Interviewer: The target is a C2H2-type domain-containing protein from Thermoprotei: MPSASALASKLVPYVARIAAGIRVDRKKIEEIAGPSMARIALEVIDRVVPWIVTTRNGLLRCGLCGKGPFTKRGLYLHLIRVHQADIRYMIEDELERLIKVMHTYGAWKI

The starting design is a 92-residue minibinder: DRRERRFERLRRLFLSYLPRFRSFAAERGLTTTITESEIDDYIDLYLDEFEDDDEDDLTEFFFDVFIQGLTSDISASEYLDLYSRFESALNA

This is the structural model for those sequences.
């Protein structure tokens, strides 16, 4: 099972693609996270995406800095070039929270 | 190799379109600070992610990169107006 830091780094492009509305193969996300972390990785993505994109008048804007409008590909490139570290931190923070919940739940199921 | 040829082609196009974009932006009171280094970064990211060079996708790519250099926020209507002007110039 990869560390939260290592997993967060690998998830950044997938979070950025989903936020931009670009198609993502969810099986690839599950492969990256592994079977024990796949559900948590998908939940983290769902929790992070709403913070990094907004829509105004049918056009995309970056939720982190407000820049826009963008096309789908334009927003993706902006998020990766300008915000990859911020997104990685957000993903890592959410992973750490949910892993703590999983350890609490798993301990009670022993 | 193929990636390097694509990079050089895109870079040449970007630099040829930049003065036109600057002019269209200036007509609207807008200024761009985009640098050649930023353009190079965006080309690398585009080539890492996207394999096709469809003309509509490229027009959008050029425009969205140029927009990122603007010093002020613009509205959706300003964005669409500027895009239409830029697209017309490229298709002329």
């Amino acid at each position: 099972m990869p560390s939260a830091s290592a997993l967060a780094s690998k998830l950044v492009p997938y979070v950025a693609r989903i936020a931009a509305g670009i198609r993502v193969d969810r099986k690839k996300i599950e492969e990256i996270a592994g079977p024990s972390m796949a559900r948590i990785a998908l939940e983290v993505i769902d929790r992070v995406v709403p913070w990094i994109v907004t829509t105004r008048n049918g056009l995309l804007r970056c939720g982190l800095c407000g820049k826009g409008p963008f096309t789908k590909r334009g927003l993706y490139l902006h998020l990766i070039r300008v915000h990859q570290a911020d997104i990685r931190y957000m993903i890592e923070d959410e992973l750490e929270r949910l892993i703590k919940v999983m350890h609490t739940y798993g301990a009670w199921k022993i | 190799d193929r990636r390097e040829r694509r990079f050089e082609r895109l870079r040449r196009l970007f630099l040829s379109y930049l003065p036109r974009f600057r002019s269209f932006a200036a007509e609207r009171g807008l200024t761009t600070t985009i640098t050649e280094s930023e353009i190079d970064d965006y080309i690398d990211l585009y080539l890492d992610e996207f394999e096709d060079d469809d003309e509509d996708d490229l027009t959008e790519f050029f425009f969205d990169v140029f927009i990122q250099g603007l010093t002020s926020d613009i509205s959706a209507s300003e964005y669409l107006d500027l895009y239409s002007r830029f697209e017309s110039a490229l298709n002329a």

How does it sit on the target?

Designer: Binder helix 2 lies against target Tyr76, Leu77, Ile80 and Arg81, and the following loop meets target Arg73. Helix 3 covers target Phe70, Thr71 and His78, while the next loop and helix 4 reach target Leu59, Arg61 and Pro69. All structures and binding effects here are computed, not measured.

Interviewer: What happens with Asp52Glu? This binder loop residue forms a salt bridge with target Arg73.

Designer: It is predicted to be harmful. Glu52 holds no steady contact, although binder Glu60 picks up a bridge to that arginine. The longer side chain may misplace the charge.

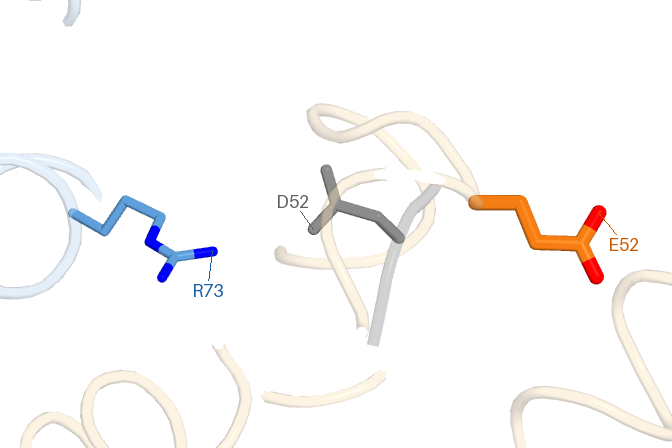
Asp52Glu, with the old side chain in gray, the new one in orange and target Arg73 in blue. In every panel, a dashed line is a polar contact in that particular model; a bond that most other predictions lack is treated as absent in the text.

Interviewer: And Ile67Val, in helix 3, where isoleucine only grazes target Lys67 and Pro69?

Designer: This is predicted to be helpful, so it enters the parent sequence, the best design so far, against which variants are compared. Valine also brushes target Phe70. Binder Tyr79 gains packing against target Leu59 and Phe70, and binder Gln68 hydrogen-bonds to the backbone of target Gly74. A smaller side chain may let its neighbours settle closer.

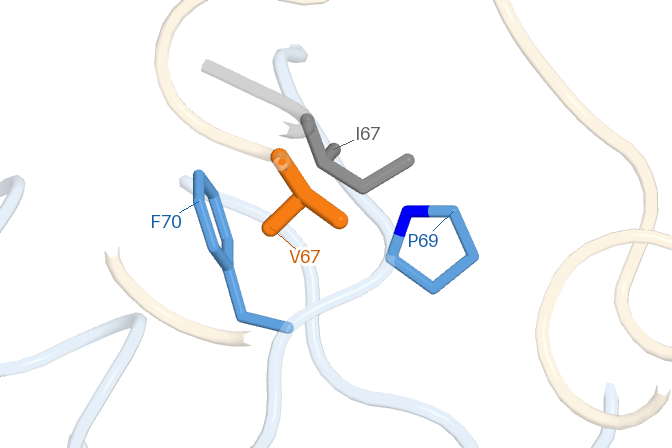
Ile67Val beside target Pro69 and Phe70.

Interviewer: Asn91Arg changes a helix 4 residue with no stable target contact. Does it matter?

Designer: The prediction is that it is very harmful. Arginine makes no lasting contact either, but the salt bridge from binder Glu38 to target Arg81 disappears amid other shifts. Nothing at the position itself explains the result.

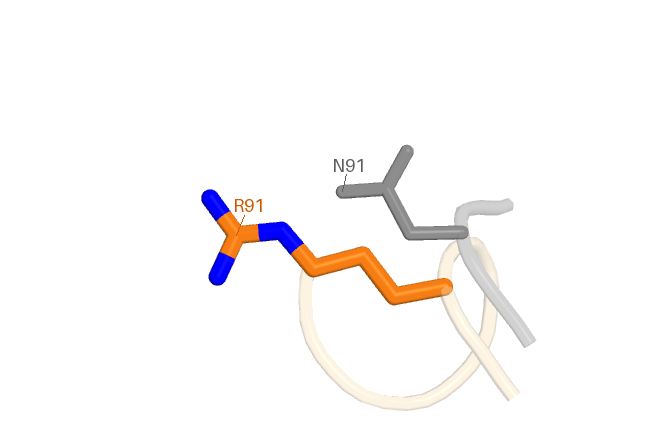
Asn91Arg, with no target residue near enough to draw.

Interviewer: What about Gln68Glu in helix 3? The glutamine rests against target His78, hydrogen-bonds to the backbone of target Gly74, and uses its own backbone to bond with target Lys67.

Designer: That is predicted to be strongly harmful. Glutamate gains a hydrogen bond to target His78 and packing with target Lys67 and Phe70, but loses the bond to target Gly74. The likely problem is that a carboxylate cannot donate a hydrogen bond as an amide can.

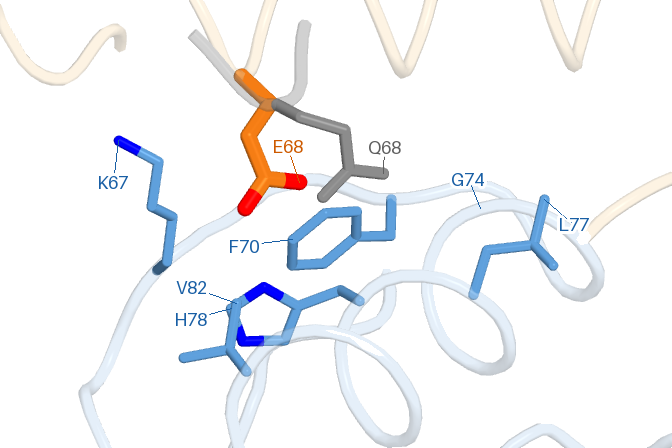
Gln68Glu among target Lys67, Phe70, Gly74 and His78.

Interviewer: Suppose Asp41Glu comes with Leu70Val. Asp41, in helix 2, lies against target Arg81 in a salt bridge, while the loop backbone at Leu70 bonds to target Lys67.

Designer: Together they are predicted to be very harmful. Glu41 keeps the bridge without the packing, and Val70 loses the backbone bond. Either loss could be responsible.

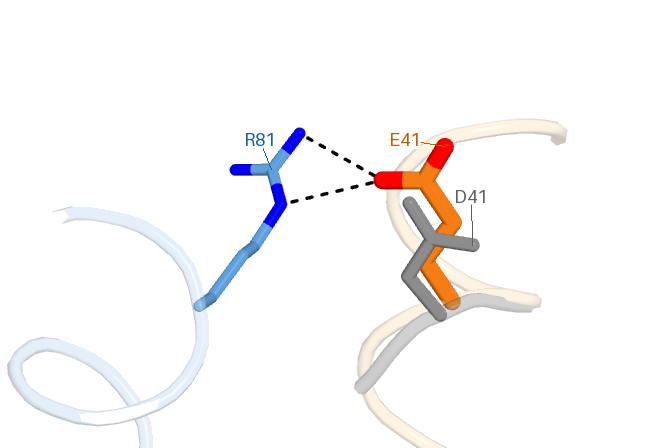
Asp41Glu beside target Arg81.

Interviewer: Binder Phe61, in helix 3, sits against target Leu77. How does Phe61Tyr fare?

Designer: It comes out as highly harmful in the prediction. Tyrosine still meets that leucine, but binder Glu38 and Asp41 lose contacts with target Arg81. Accommodating the hydroxyl may shift helix 2.

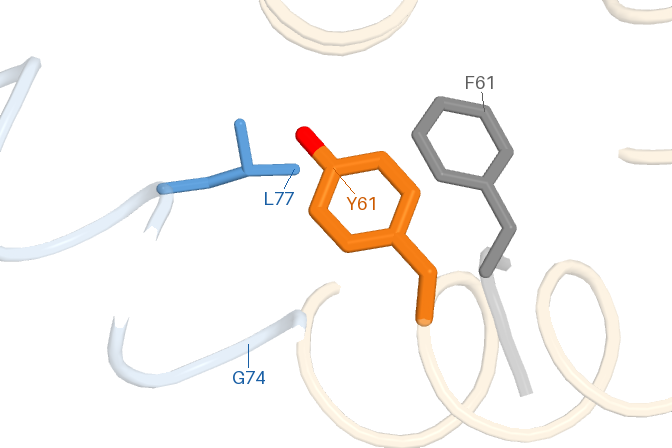
Phe61Tyr with target Gly74 and Leu77.

Interviewer: And Asp41Asn, at the aspartate paired with target Arg81?

Designer: A large harmful effect is predicted. Asparagine is similar in size but neutral, and it keeps no steady target contact. The charge probably helps hold this part of helix 2 against the arginine.

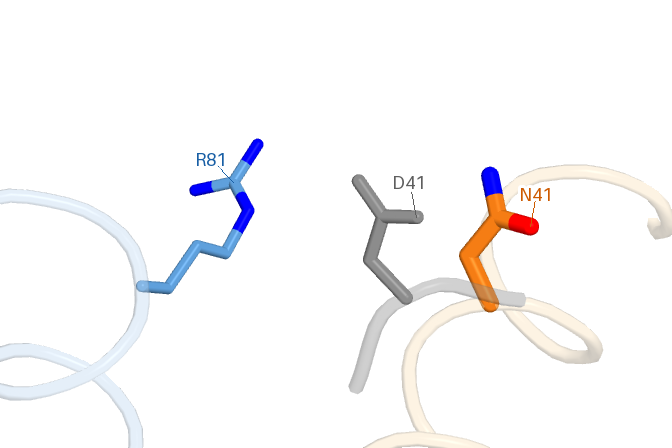
Asp41Asn near target Arg81.

Interviewer: Consider Gly69Tyr in helix 3 with Leu80Phe in helix 4. Neither position consistently touches the target in the parent sequence.

Designer: The pair is predicted to be severely harmful. The variant cannot be placed on the target with confidence, so there are no reliable contacts to explain why.

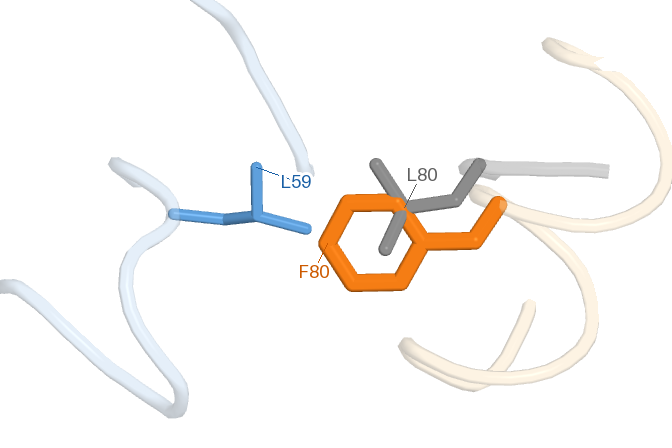
Leu80Phe with target Leu59.

Interviewer: What does Leu90Val do? That helix 4 leucine has no regular target partner.

Designer: It is predicted to be very harmful. Valine has no partner either, while binder Tyr79 loses target Leu59. Valine suits helices less well than leucine, so the fold may suffer, but the contacts do not establish that.

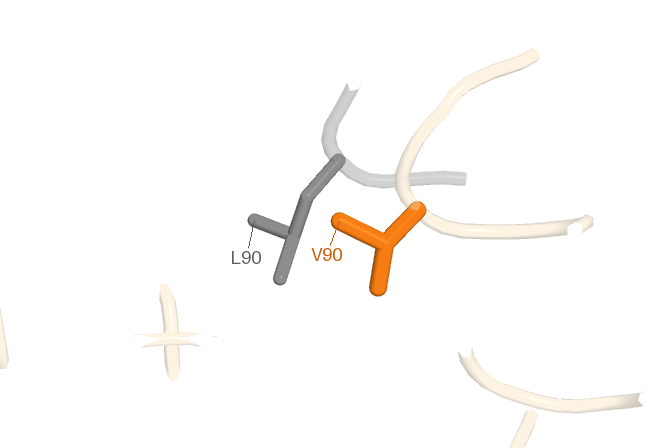
Leu90Val, with no target residue within drawing range.

Interviewer: And Phe61Trp, replacing the ring that meets target Leu77?

Designer: Strongly harmful, by prediction. Tryptophan preserves that contact, but binder Glu38 and Asp41 lose contacts with target Arg81, as they do with tyrosine. Both results suggest little room beyond phenylalanine.

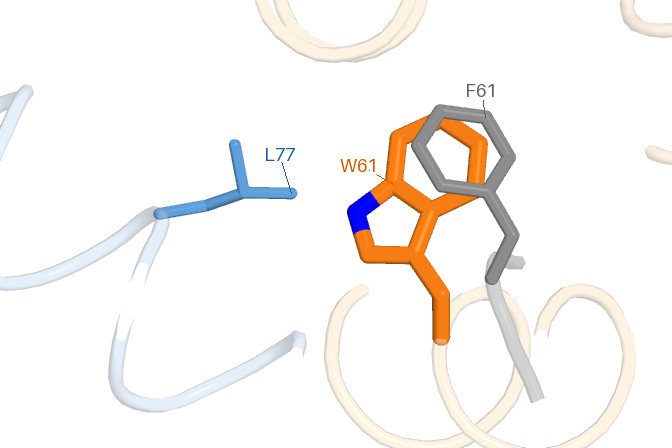
Phe61Trp against target Leu77.

Interviewer: How about Glu60Asn with Ile74Leu? Glu60, in helix 3, touches target Thr71. Ile74, in a loop, rests on target Pro69 and bonds through its backbone to target Arg61.

Designer: This variant is predicted to be helpful, and both substitutions join Val67 in the parent sequence. Both positions keep their contacts. Binder Tyr46 gains target Leu77, and binder Asp64 gains target Phe70 and a bond to the backbone of target Thr71, though binder Tyr79 loses some contacts. The fit may improve overall, but neither substitution can be credited alone.

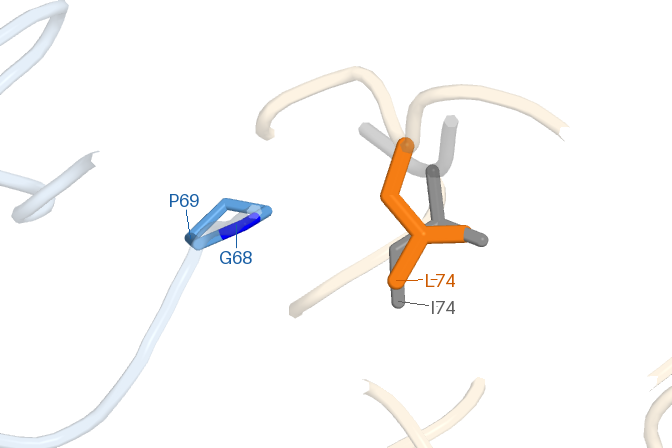
Ile74Leu beside target Gly68 and Pro69.

Interviewer: What does Gln68Glu do in this parent sequence? Here glutamine lies against target Phe70 and His78, hydrogen-bonding to that histidine and the backbone of target Gly74.

Designer: Again it is predicted to be very harmful. Glutamate keeps the contacts with both rings but loses the bond to the glycine, which supports the idea that a donor is needed.

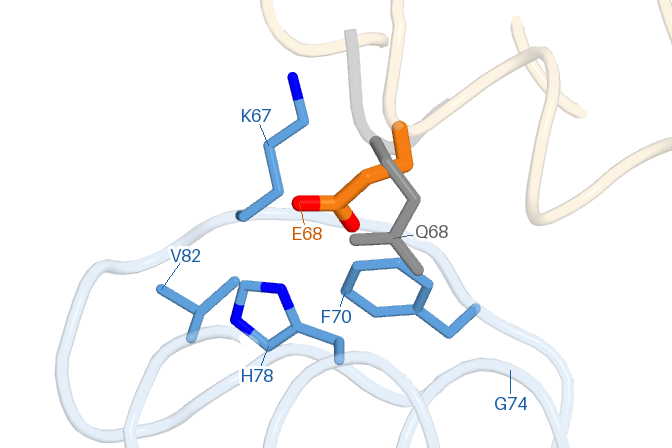
Gln68Glu with target Lys67, Phe70, Gly74, His78 and Val82.

Interviewer: Binder Asn60 now touches target Thr71. What about Asn60Gln?

Designer: The predicted effect is harmful. Glutamine still touches the threonine, but the contacts recently gained by binder Tyr46 and Asp64 disappear. The shorter side chain may let helix 3 seat better.

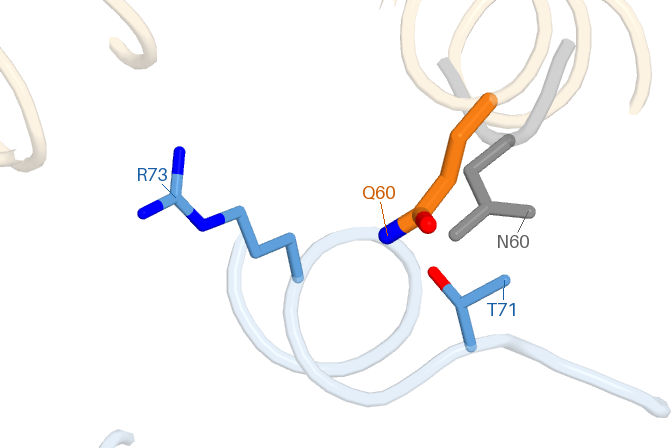
Asn60Gln near target Thr71 and Arg73.

Interviewer: Then Glu49Thr, in helix 2? The glutamate forms a salt bridge with target Arg17 and both touches and hydrogen-bonds to target Tyr76.

Designer: It is predicted to be highly harmful. Threonine still touches the tyrosine but loses the bridge and the hydrogen bond, presumably because it lacks the charge and reach.

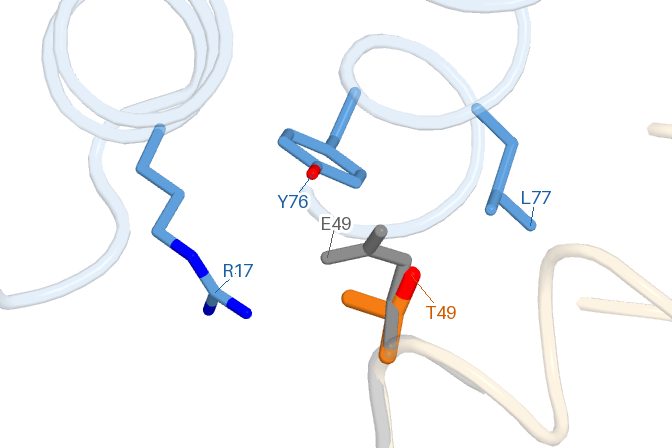
Glu49Thr with target Arg17, Tyr76 and Leu77.

Interviewer: Thr33Val alters a loop residue without a persistent target contact. What follows?

Designer: A strongly harmful effect is predicted. Valine also stays out of contact, yet binder Val67, Leu74 and Tyr79 each lose some packing. How the change reaches them is unclear.

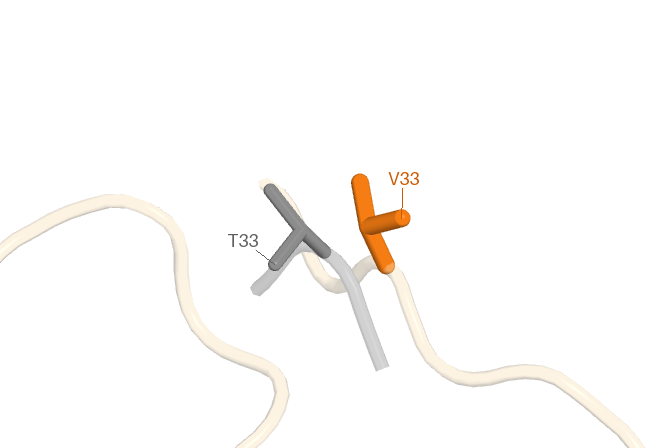
Thr33Val, with no target residue close enough to show.

Interviewer: And Asp41His, where aspartate lies against target Arg81 and pairs with its charge?

Designer: That is predicted to be very harmful. Histidine touches and hydrogen-bonds to the arginine but forms no salt bridge. Across the substitutions at this position, only aspartate supplies both bridge and packing, which may be why it is favored.

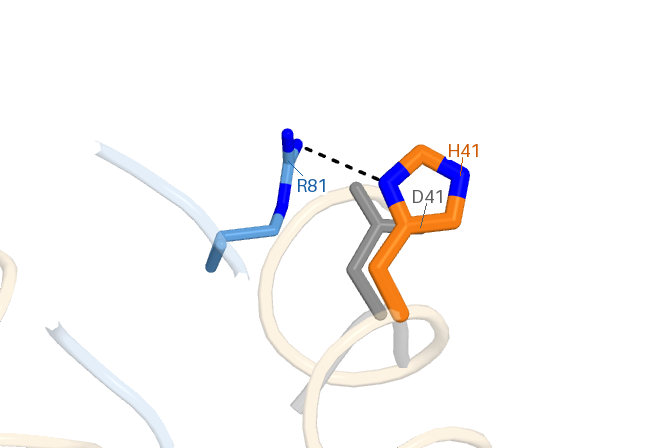
Asp41His beside target Arg81.

Interviewer: What about Gly69Tyr alone, at the helix 3 glycine with no steady target partner?

Designer: By itself it is predicted to be severely harmful. Tyrosine just skims target Arg81, while binder Val67 loses target Gly68 and Phe70. The added bulk may disturb how helix 3 sits.

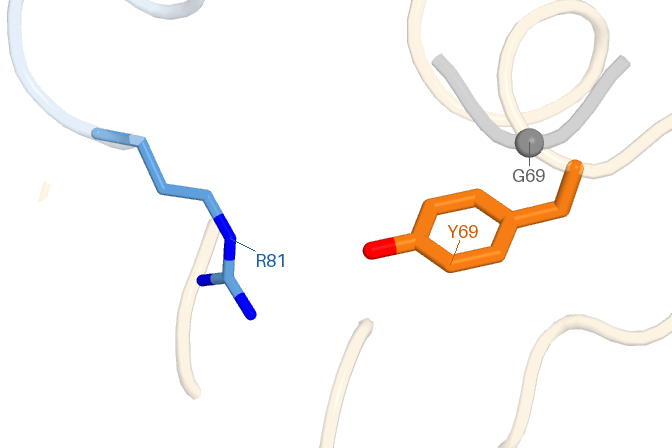
Gly69Tyr near target Arg81.

Interviewer: Suppose Gln68Glu comes with Tyr79Phe. Gln68 engages target Phe70, Gly74 and His78, and Tyr79, in helix 4, covers target Leu59 and Pro69.

Designer: The combination is predicted to be very harmful. Phe79 keeps its partners and adds target Phe70. Glu68 gains target Lys67 but loses target Phe70 and Gly74, and binder Asp41 loses its salt bridge. This fits the other Gln68Glu variants and leaves the effect of Tyr79Phe alone unknown.

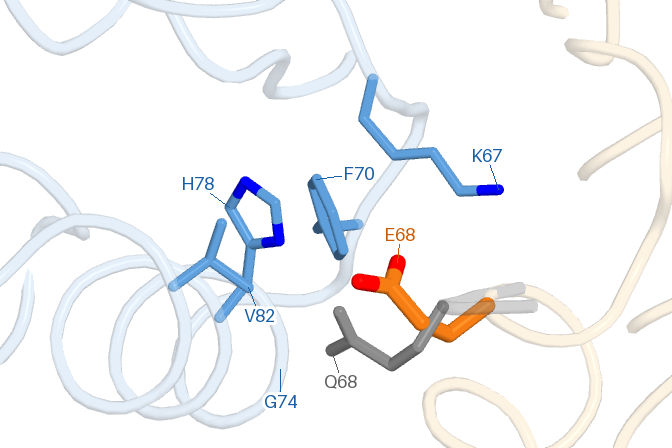
Gln68Glu amid target Lys67, Phe70, Gly74 and His78.

Interviewer: Which design is best overall?

Designer: The one carrying Glu60Asn, Ile67Val and Ile74Leu. It is predicted to bind far better than the start, and its interface is modelled with confidence: DRRERRFERLRRLFLSYLPRFRSFAAERGLTTTITESEIDDYIDLYLDEFEDDDEDDLTNFFFDVFVQGLTSDLSASEYLDLYSRFESALNA

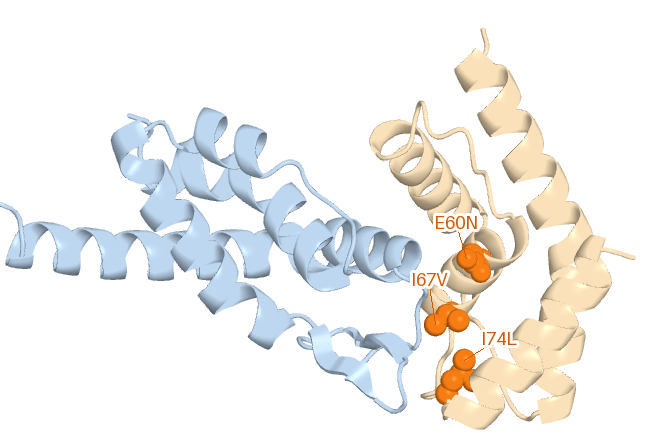
The final complex, with the target in pale blue, the binder in pale orange and side chains that differ from the start as orange spheres.

Interviewer: So what does this target want from a binder?

Designer: The predictions favor well-placed acids around a hydrophobic patch. On the binder, that means a short acid at 41 for target Arg81 and a long one at 49 for target Arg17 and Tyr76. Between them, binder Tyr42, Leu45, Tyr46, Phe50 and Phe61 surround target Leu77.

In helix 3, they favor Gln68, whose amide can donate to the backbone of target Gly74, with binder Asp64 hydrogen-bonding to target Thr71 nearby. Compact residues suit binder positions 60 and 67, namely asparagine and valine. Binder Leu74 and Tyr79 cover target Pro69, and the binder's loop backbone bonds to target Arg61 and Lys67.

They disfavor removing the charge at binder positions 41 or 49, glutamate at 52 or 68, larger rings at 61 and a bulky residue at 69. Positions outside the interface also need care, since the substitutions at binder 33, 90 and 91 are all predicted to be very harmful.